# Fitting an antibody to the surface of an ArsR-type domain

How can an antibody grip a surface where charged side chains, hydrophobic ones and exposed backbone lie side by side? Covering a polar group strips away its water, a cost that a new partner must repay. The target here is an HTH arsR-type domain-containing protein from Pseudomonadota, and the binder is an antibody Fv. All structures and binding effects described are predictions, not measurements.

Target sequence: MTFRKTISSDIAQCSTSSHGAATDVLALSQSDVAVLAETFRLLGDQSRLKILLHCMRGSVAVGDIADSLDLSQSLVSHHLRLLRGARLVRGERQSKHIFYGIADQHVSQVLQDMASHISEDRSDD

Starting binder: VH: QVQLVQSGAEVKKPGSSVKVSCKASGYSFKLSSIHWVRQAPGQGLEWMGIIEILIEGTYYNQRFKGRVTITADESTSTAYMELSSLRSEDTAVYYCAREPSLGSNFFYWGQGTLVTVSS VL: DIVMTQTPLSLSVTPGQPASISCRSSQSLPFKDETNYLHWYLQKPGQSPQLLIYKVSNRASGVPDRFSGSGSGTDFTLKISRVEAEDVGVYYCMQSMRAPYTFGQGTKLEIK

Backbone model:
């Protein structure tokens, strides 16, 4: 059904859409690879990436994101739409506001791993 | 491992400002999120705000109504919290705190800085 | 702002006995999943707060397994299966799902 249960660091035990492993990279179809490539392309915009990273702090309203990053609300809304379409964030309406947060632990983990990676390379200089 | 070392205790008069420093060591400062939390004598904990250094983002608790400013100096790996228009109820221990990884949202704390505002 | 309410505010426990502290949020935290940003800290006398439990149920490094956390939605619990003398201090829950981040009032644990 949903891939809410993908993989994760939980690869050892959680897999219902593949045989025994949550994701086998060698099992991805060409169309899956195209989706993955487009997902990473979306992360290449600096403002959009800053918005995504900010959403790792829990749920935030559009106005708070705009204030924190000194961006217009219309630009933030535009990027959030793209991120939500790519399943990198999810939105929840509460009263008159939509709050956005990171879509799942997999997205969070990829961002954390990449941040750690660039930090480790710095120590070599 | 990771250490947060704060500046020493301060005594201030009402209406003045205080700037508390928080020097970080043992990790990448650029990738850090530094929070500020205070605790009045005999009271609980109150979150004041955050600076996210990599994305140049700040966010403040509206309770302080523009009296708080959080900054960082990457060249010294030091974050600062400045509180202006001090009142006697601002007497508290001020903590800086960091997250162990981006987006983890839970804290490892500095040793605290007592700020006393005497009327 | 999300208000966090702890009960009890004070707890006196005989060594070796269990203890339980409740934390309730004034509204359901957004995004109902296992990953609620609800954390527990212990502030021992004269010390800075230290992390005990993060994201509801995960013990921080070095925290004994007699500490456990559970809950979801608006209701969260910290349990100590066997209280020891070094467990004295004030326990705080904190939500970090939505800024401003907020703490419970604290629960003071004492040994009888």
């Amino acid at each position: 059904m949903t891939f809410r249960k993908t993989i994760s660091s939980d690869i050892a035990q959680c897999s219902t859409s593949s045989h025994g492993a949550a994701t086998d990279v060698l099992a991805l179809s060409q169309s899956d690879v195209a989706v993955l490539a487009e997902t990473f392309r979306l992360l290449g915009d600096q403002s959009r990436l800053k918005i995504l990273l900010h959403c790792m702090r829990g749920s935030v309203a559009v106005g708070d994101i705009a204030d924190s990053l000194d961006l217009s609300q219309s630009l933030v809304s535009h990027h959030l739409r793209l991120l939500r379409g790519a399943r990198l964030v999810r939105g929840e309406r509460q009263s008159k506001h939509i709050f956005y947060g990171i879509a799942d632990q997999h997205v969070s983990q990829v961002l954390q791993d990449m941040a750690s990676h660039i930090s480790e390379d710095r120590s070599d200089d | 491992q990771v250490q947060l070392v704060q500046s020493g205790a301060e005594v201030k008069k009402p209406g003045s400002s205080v700037k508390v420093s928080c020097k970080a060591s043992g990790y990448s400062f650029k990738l850090s999120s530094i929070h500020w939390v205070r605790q009045a004598p005999g009271q609980g904990l109150e979150w004041m705000g955050i600076i996210e250094i990599l994305i140049e983002g700040t966010y403040y608790n509206q309770r302080f109504k523009g009296r708080v400013t959080i900054t960082a100096d990457e060249s010294t790996s030091t974050a600062y919290m400045e509180l202006s228009s001090l009142r006697s109820e601002d007497t508290a221990v001020y903590y800086c705190a960091r997250e162990p990884s981006l987006g983890s949202n839970f804290f490892y704390w500095g040793q605290g800085t007592l700020v006393t505002v005497s009327s | 702002d999300i208000v966090m309410t702890q009960t009890p505010l004070s707890l006196s426990v005989t060594p070796g006995q269990p203890a339980s502290i409740s934390c309730r949020s004034s509204q359901s935290l957004p995004f109902k999943d296992e990953t609620n940003y609800l954390h527990w800290y212990l502030q021992k006398p004269g010390q800075s707060p230290q992390l005990l439990i993060y994201k509801v149920s995960n013990r921080a490094s070095g925290v004994p397994d007699r500490f456990s956390g559970s809950g979801s939605g608006t209701d969260f619990t910290l349990k100590i299966s066997r209280v020891e003398a070094e467990d004295v201090g004030v326990y705080y829950c904190m939500q970090s799902m939505r800024a401003p981040y907020t703490f419970g009032q604290g629960t003071k644990l004492e040994i009888k």

Numbering runs sequentially along each chain, not by an antibody scheme. Binder residues are marked heavy or light, and all others belong to the target. Each trial modifies the incumbent, the best design so far.

## CDR-H3, CDR-L3 and CDR-H2

Is the predicted effect of heavy Leu102Gln + light Arg98Trp on affinity positive, negative, or null? The leucine lies against Met56 and Ala115, its backbone hydrogen-bonded to Gln112, while the arginine bonds to Gln94 and rests on Phe99.

Strongly negative. No reliable binding arrangement emerges. Lost hydrophobic contact or the tryptophan's bulk could be responsible, but the pair cannot be separated here.

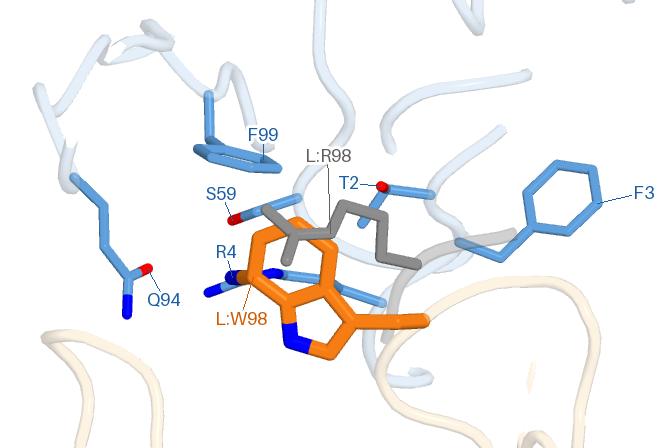
Light Arg98Trp near Ser59, Gln94 and Phe99, with the old side chain gray, the new one orange and target residues blue. Here and below, any dashes link polar atoms that lie close in one sampled model; the description keeps to bonds found in a majority of the models.

Could heavy Gly57Met + heavy Tyr59Lys give the binder a tighter modelled hold? The glycine only grazes Ser68 and Leu69, and the tyrosine touches and hydrogen-bonds to Asp64.

No, a far looser hold is predicted, and the binder's placement becomes uncertain. Methionine may be too large, or lysine may replace the ring poorly despite its complementary charge.

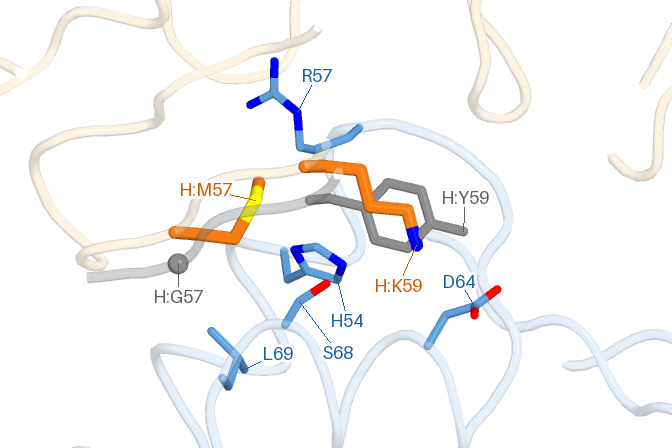
Heavy Gly57Met + heavy Tyr59Lys near target Asp64, Ser68 and Leu69.

Light Met97 shares a backbone-to-backbone hydrogen bond with Ser59. Which is expected to bind more tightly, light Met97Leu or the incumbent?

The variant, which becomes the incumbent. Leucine keeps that bond and also presses against Ser59, suggesting that its branched shape fits this loop better. Nearby, light Lys32 gains contact with Arg90, while light Asp33 loses its salt bridge to it.

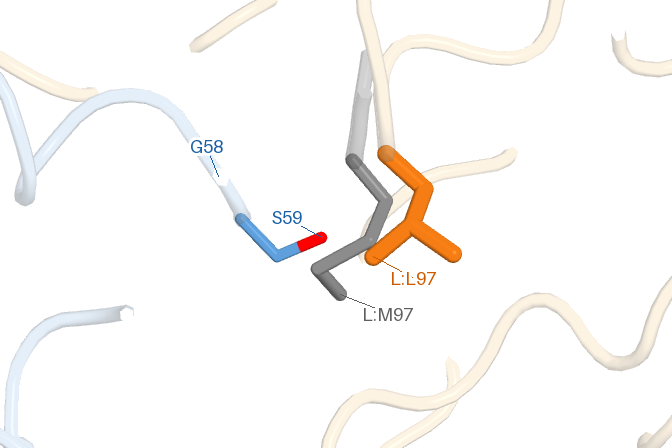
Light Met97Leu beside target Gly58 and Ser59.

Does heavy Phe107Ala sacrifice predicted binding strength? This CDR-H3 phenylalanine makes no lasting contact with the target.

Yes, a great deal. Alanine makes none either, and heavy Asn105 no longer rests against Arg57. The ring probably supports the loop from within the antibody.

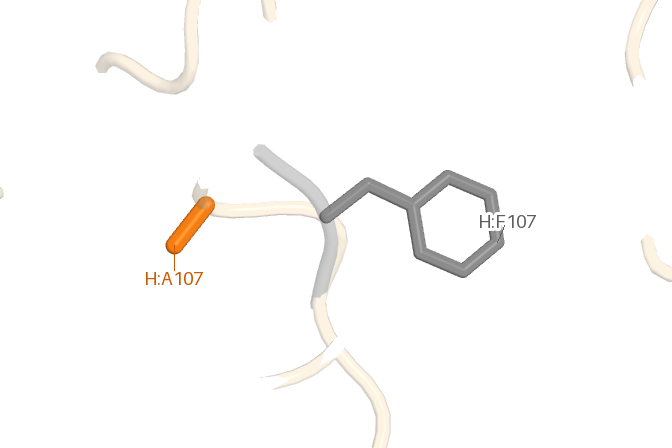
Heavy Phe107Ala, with the old binder laid onto the new pose and no target residue close enough to draw.

Is the computed effect of heavy Thr58Gln on affinity positive, negative, or null? The threonine hydrogen-bonds to Ser68 through its backbone.

Essentially null, so the incumbent stays. Glutamine makes the same bonds, presumably because they do not depend on the side chain.

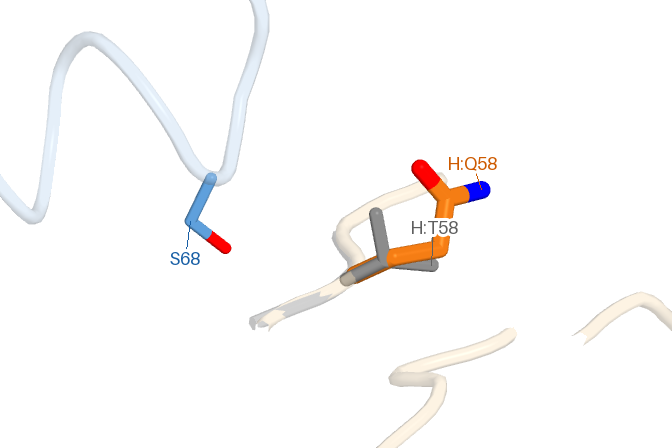
Heavy Thr58Gln beside target Ser68.

## Around target Arg57 and Arg90

Could heavy Asn105Tyr + light Phe31Glu tighten the predicted hold? The asparagine leans on Arg57, and the phenylalanine nestles among Ser59, Arg90, Glu92 and Gly101.

No, the modelled hold is much looser, with no dependable pose. Glutamate removes an aromatic surface and may repel Glu92, while tyrosine may crowd Arg57. Either could explain the loss.

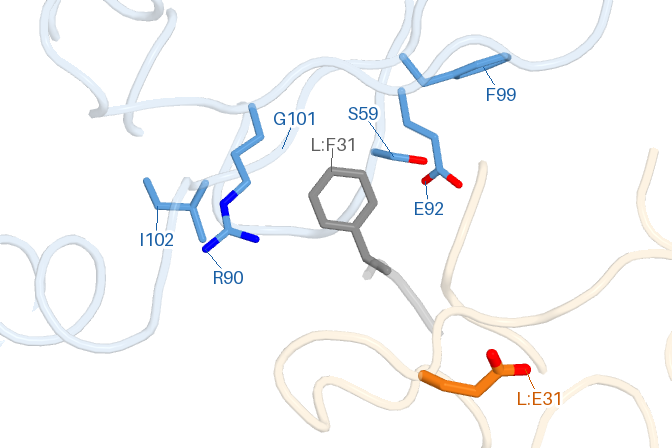
Light Phe31Glu, laid onto the earlier design's pose, near target Ser59, Arg90, Glu92 and Gly101.

Heavy Ser33 scarcely reaches Arg57, and light Lys32 lies against Arg90. Which is predicted to bind more tightly, heavy Ser33Asp + light Lys32Ser or the incumbent?

The variant, and both substitutions carry forward. The aspartate forms a salt bridge with Arg57. The new serine touches Arg90, bonds to it through its own backbone, and hydrogen-bonds to the backbone of Ile102. Heavy Glu52 gains a bond to Ser68 and light Asp33 meets Asp104, although light Phe31 leaves Arg90. Better charge matching at either arginine plausibly helps, but neither substitution is tested alone.

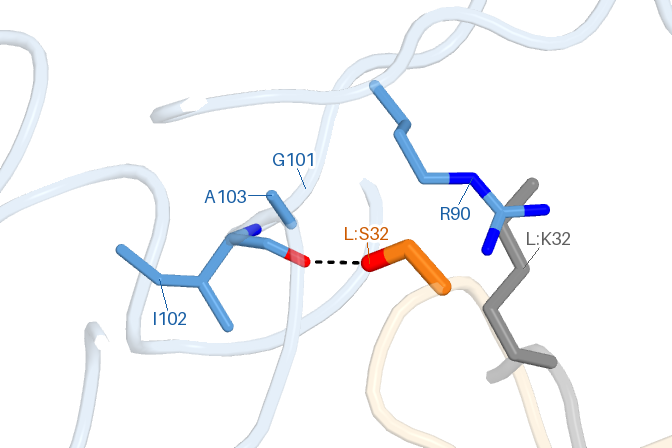
Light Lys32Ser near target Arg90, Gly101 and Ile102, with the old binder laid onto the new pose.

## Along the target's helices

Does heavy Ile55Ser + light Leu97Asn sacrifice computed binding strength? The isoleucine sits among Lys50, Leu53, His54 and Leu69. The leucine covers Gly58 and Ser59 and shares a backbone bond with the latter.

Yes, severely, and the complex cannot be modelled with confidence. Both substitutions trade hydrophobic side chains for polar ones, which probably cover these surfaces poorly and cost more to remove from water.

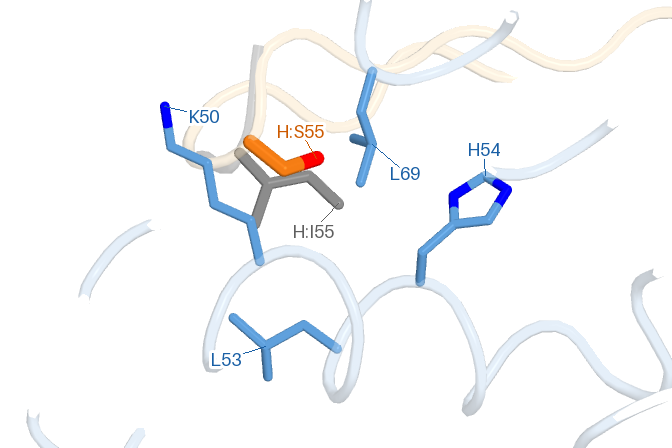
Heavy Ile55Ser amid target Lys50, Leu53, His54 and Leu69.

Is the predicted effect of heavy Leu31Trp on affinity positive, negative, or null? This CDR-H1 leucine touches Ser119.

Negative. Tryptophan reaches Ala115 and Ile118 as well as Ser119, while light Arg98 loses contact with Ser59. The larger ring may shift the binder's seating, so broader local contact need not mean a better fit.

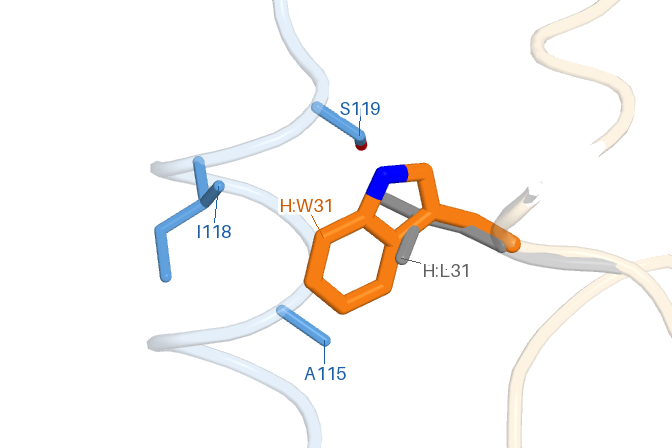
Heavy Leu31Trp near target Ala115, Ile118 and Ser119.

Could heavy Gly57Ala give a tighter modelled hold? The glycine still only skims Ser68 and Leu69.

Yes, a tighter hold is predicted, and this becomes the incumbent. Alanine settles against both residues, although heavy Glu52 loses its links to Arg57 and Ser68, and heavy Thr58 loses a bond to Ser68. A methyl group seems to fill a small gap, perhaps too small for the earlier methionine, and may also stiffen the loop.

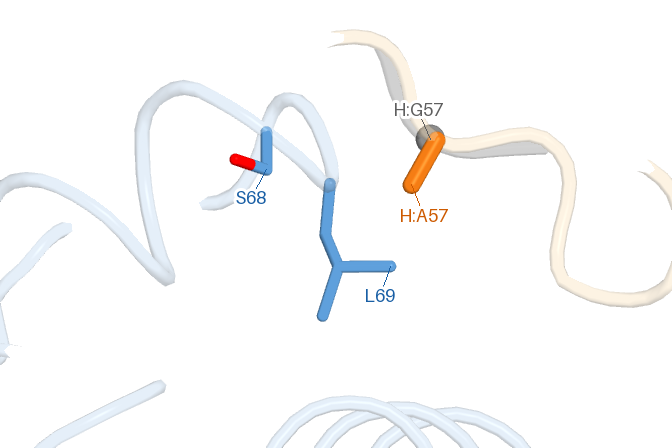
Heavy Gly57Ala beside target Ser68 and Leu69.

Heavy Ser28 makes only glancing contact with Ser119. Which is expected to bind more tightly, heavy Ser28Lys or the incumbent?

Neither; they look equivalent, and serine stays. Lysine reaches Ser123, but a flexible side chain at the rim probably adds little.

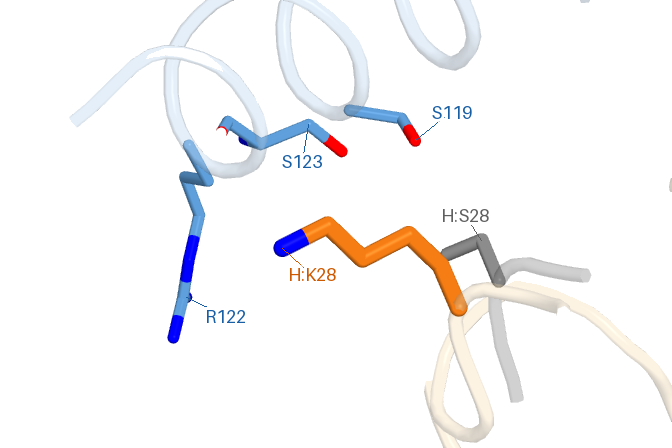
Heavy Ser28Lys near target Ser119, Arg122 and Ser123.

## CDR-H3 and its neighbouring loops

Does heavy Leu102Val sacrifice predicted binding strength? In the incumbent, this leucine's backbone hydrogen-bonds to Gln112.

Yes, by a wide margin. Valine touches Met56 and Arg57, but the Gln112 bond disappears. Heavy Asn105 loses its bonds to Arg57 and heavy Tyr59 its bond to Asp64, though heavy Glu52 regains its salt bridge. The shorter side chain, branched next to the backbone, may reshape the loop, so hydrophobicity alone appears insufficient.

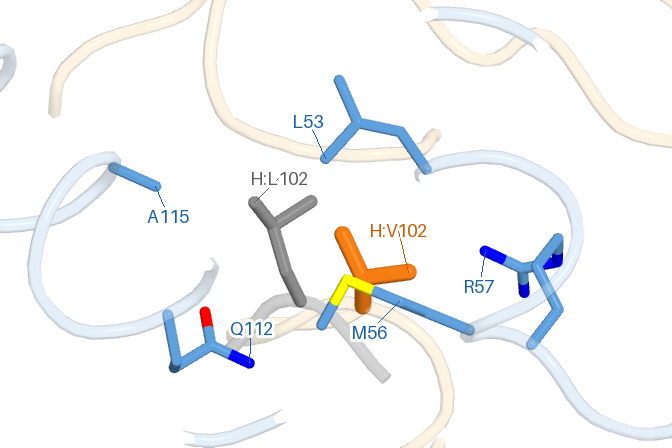
Heavy Leu102Val near target Met56, Arg57, Gln112 and Ala115.

Is the computed effect of light Arg98Gln on affinity positive, negative, or null? The arginine hydrogen-bonds to Ser59 and Gln94 and lies against Ser59 and Phe99.

About null, and arginine is retained. Glutamine reproduces these contacts, though light Asp33 parts from Gln105. Reach and hydrogen bonding seem to matter more than charge here.

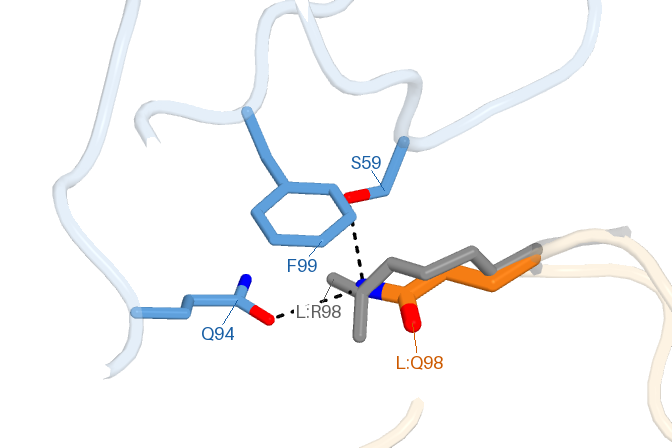
Light Arg98Gln near target Ser59, Gln94 and Phe99.

Could heavy Thr58Arg + heavy Glu99Thr tighten the predicted hold? Heavy Thr58 pairs backbone to backbone with Ser68, and heavy Glu99 forms a salt bridge with Arg57.

Yes, the computed hold is tighter, and both are kept. Arginine preserves the backbone bond, while the new threonine has no stable target contact. Heavy Glu52 regains its bridge to Arg57, and heavy Leu102 settles against Gln112. Heavy Glu56 loses a bridge to Lys50, heavy Asn105 a bond to Arg57, and light Ser32 its contact with Gly101. Other acids may make heavy Glu99 dispensable, but the contacts do not clearly explain the gain or assign it to either substitution.

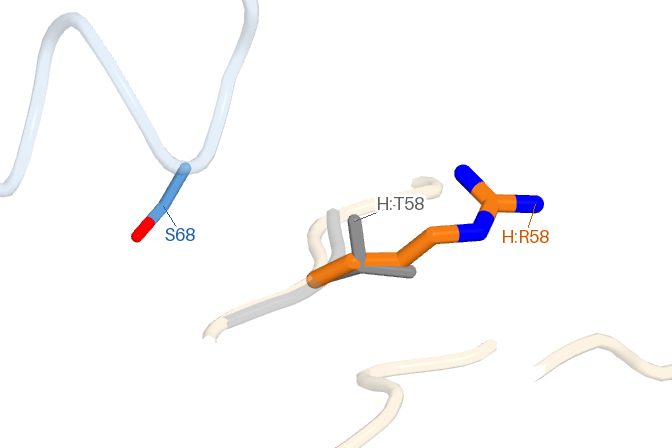
Heavy Thr58Arg beside target Ser68.

## The whole interface

The best design combines heavy Ser33Asp + Gly57Ala + Thr58Arg + Glu99Thr with light Lys32Ser + Met97Leu. It is predicted to bind far better than the start, with a confidently modelled interface.

Final sequence: VH: QVQLVQSGAEVKKPGSSVKVSCKASGYSFKLSDIHWVRQAPGQGLEWMGIIEILIEARYYNQRFKGRVTITADESTSTAYMELSSLRSEDTAVYYCARTPSLGSNFFYWGQGTLVTVSS VL: DIVMTQTPLSLSVTPGQPASISCRSSQSLPFSDETNYLHWYLQKPGQSPQLLIYKVSNRASGVPDRFSGSGSGTDFTLKISRVEAEDVGVYYCMQSLRAPYTFGQGTKLEIK

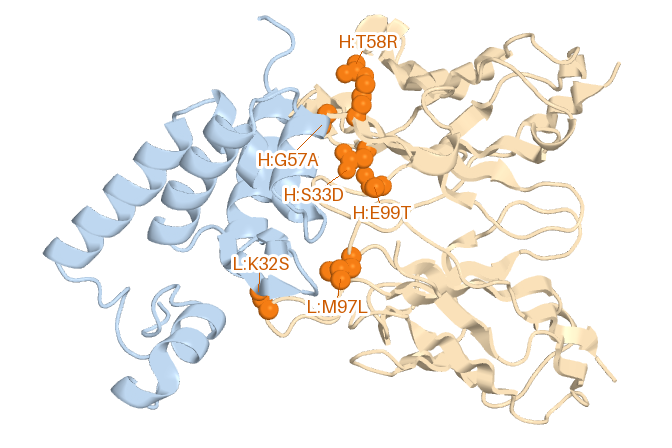
The final complex, with the target pale blue, the binder pale orange and side chains that differ from the start as orange spheres.

What does this target want from a binder? The predictions favor well-fitted hydrophobic side chains: heavy Ile55 and heavy Leu102 on the helices, little heavy Ala57 against Ser68 and Leu69, light Leu97 on Ser59, and aromatic light Phe31 on the strands. Support for heavy Ile55 and light Phe31 comes only from contacts and paired substitutions.

They also favor acidic and polar partners for Arg57, here heavy Glu52 and heavy Asn105. Heavy Asp33 and the small, polar light Ser32 help as a pair, although the aspartate's salt bridge is not among the final contacts. Heavy position 58 bonds through its backbone and tolerates different side chains, while light position 98 accepts arginine or glutamine.

The predictions argue against making the hydrophobic contacts polar, putting tryptophan at heavy position 31, shortening heavy Leu102 to valine, or removing the ring of heavy Phe107, even though it has no steady contact with the target.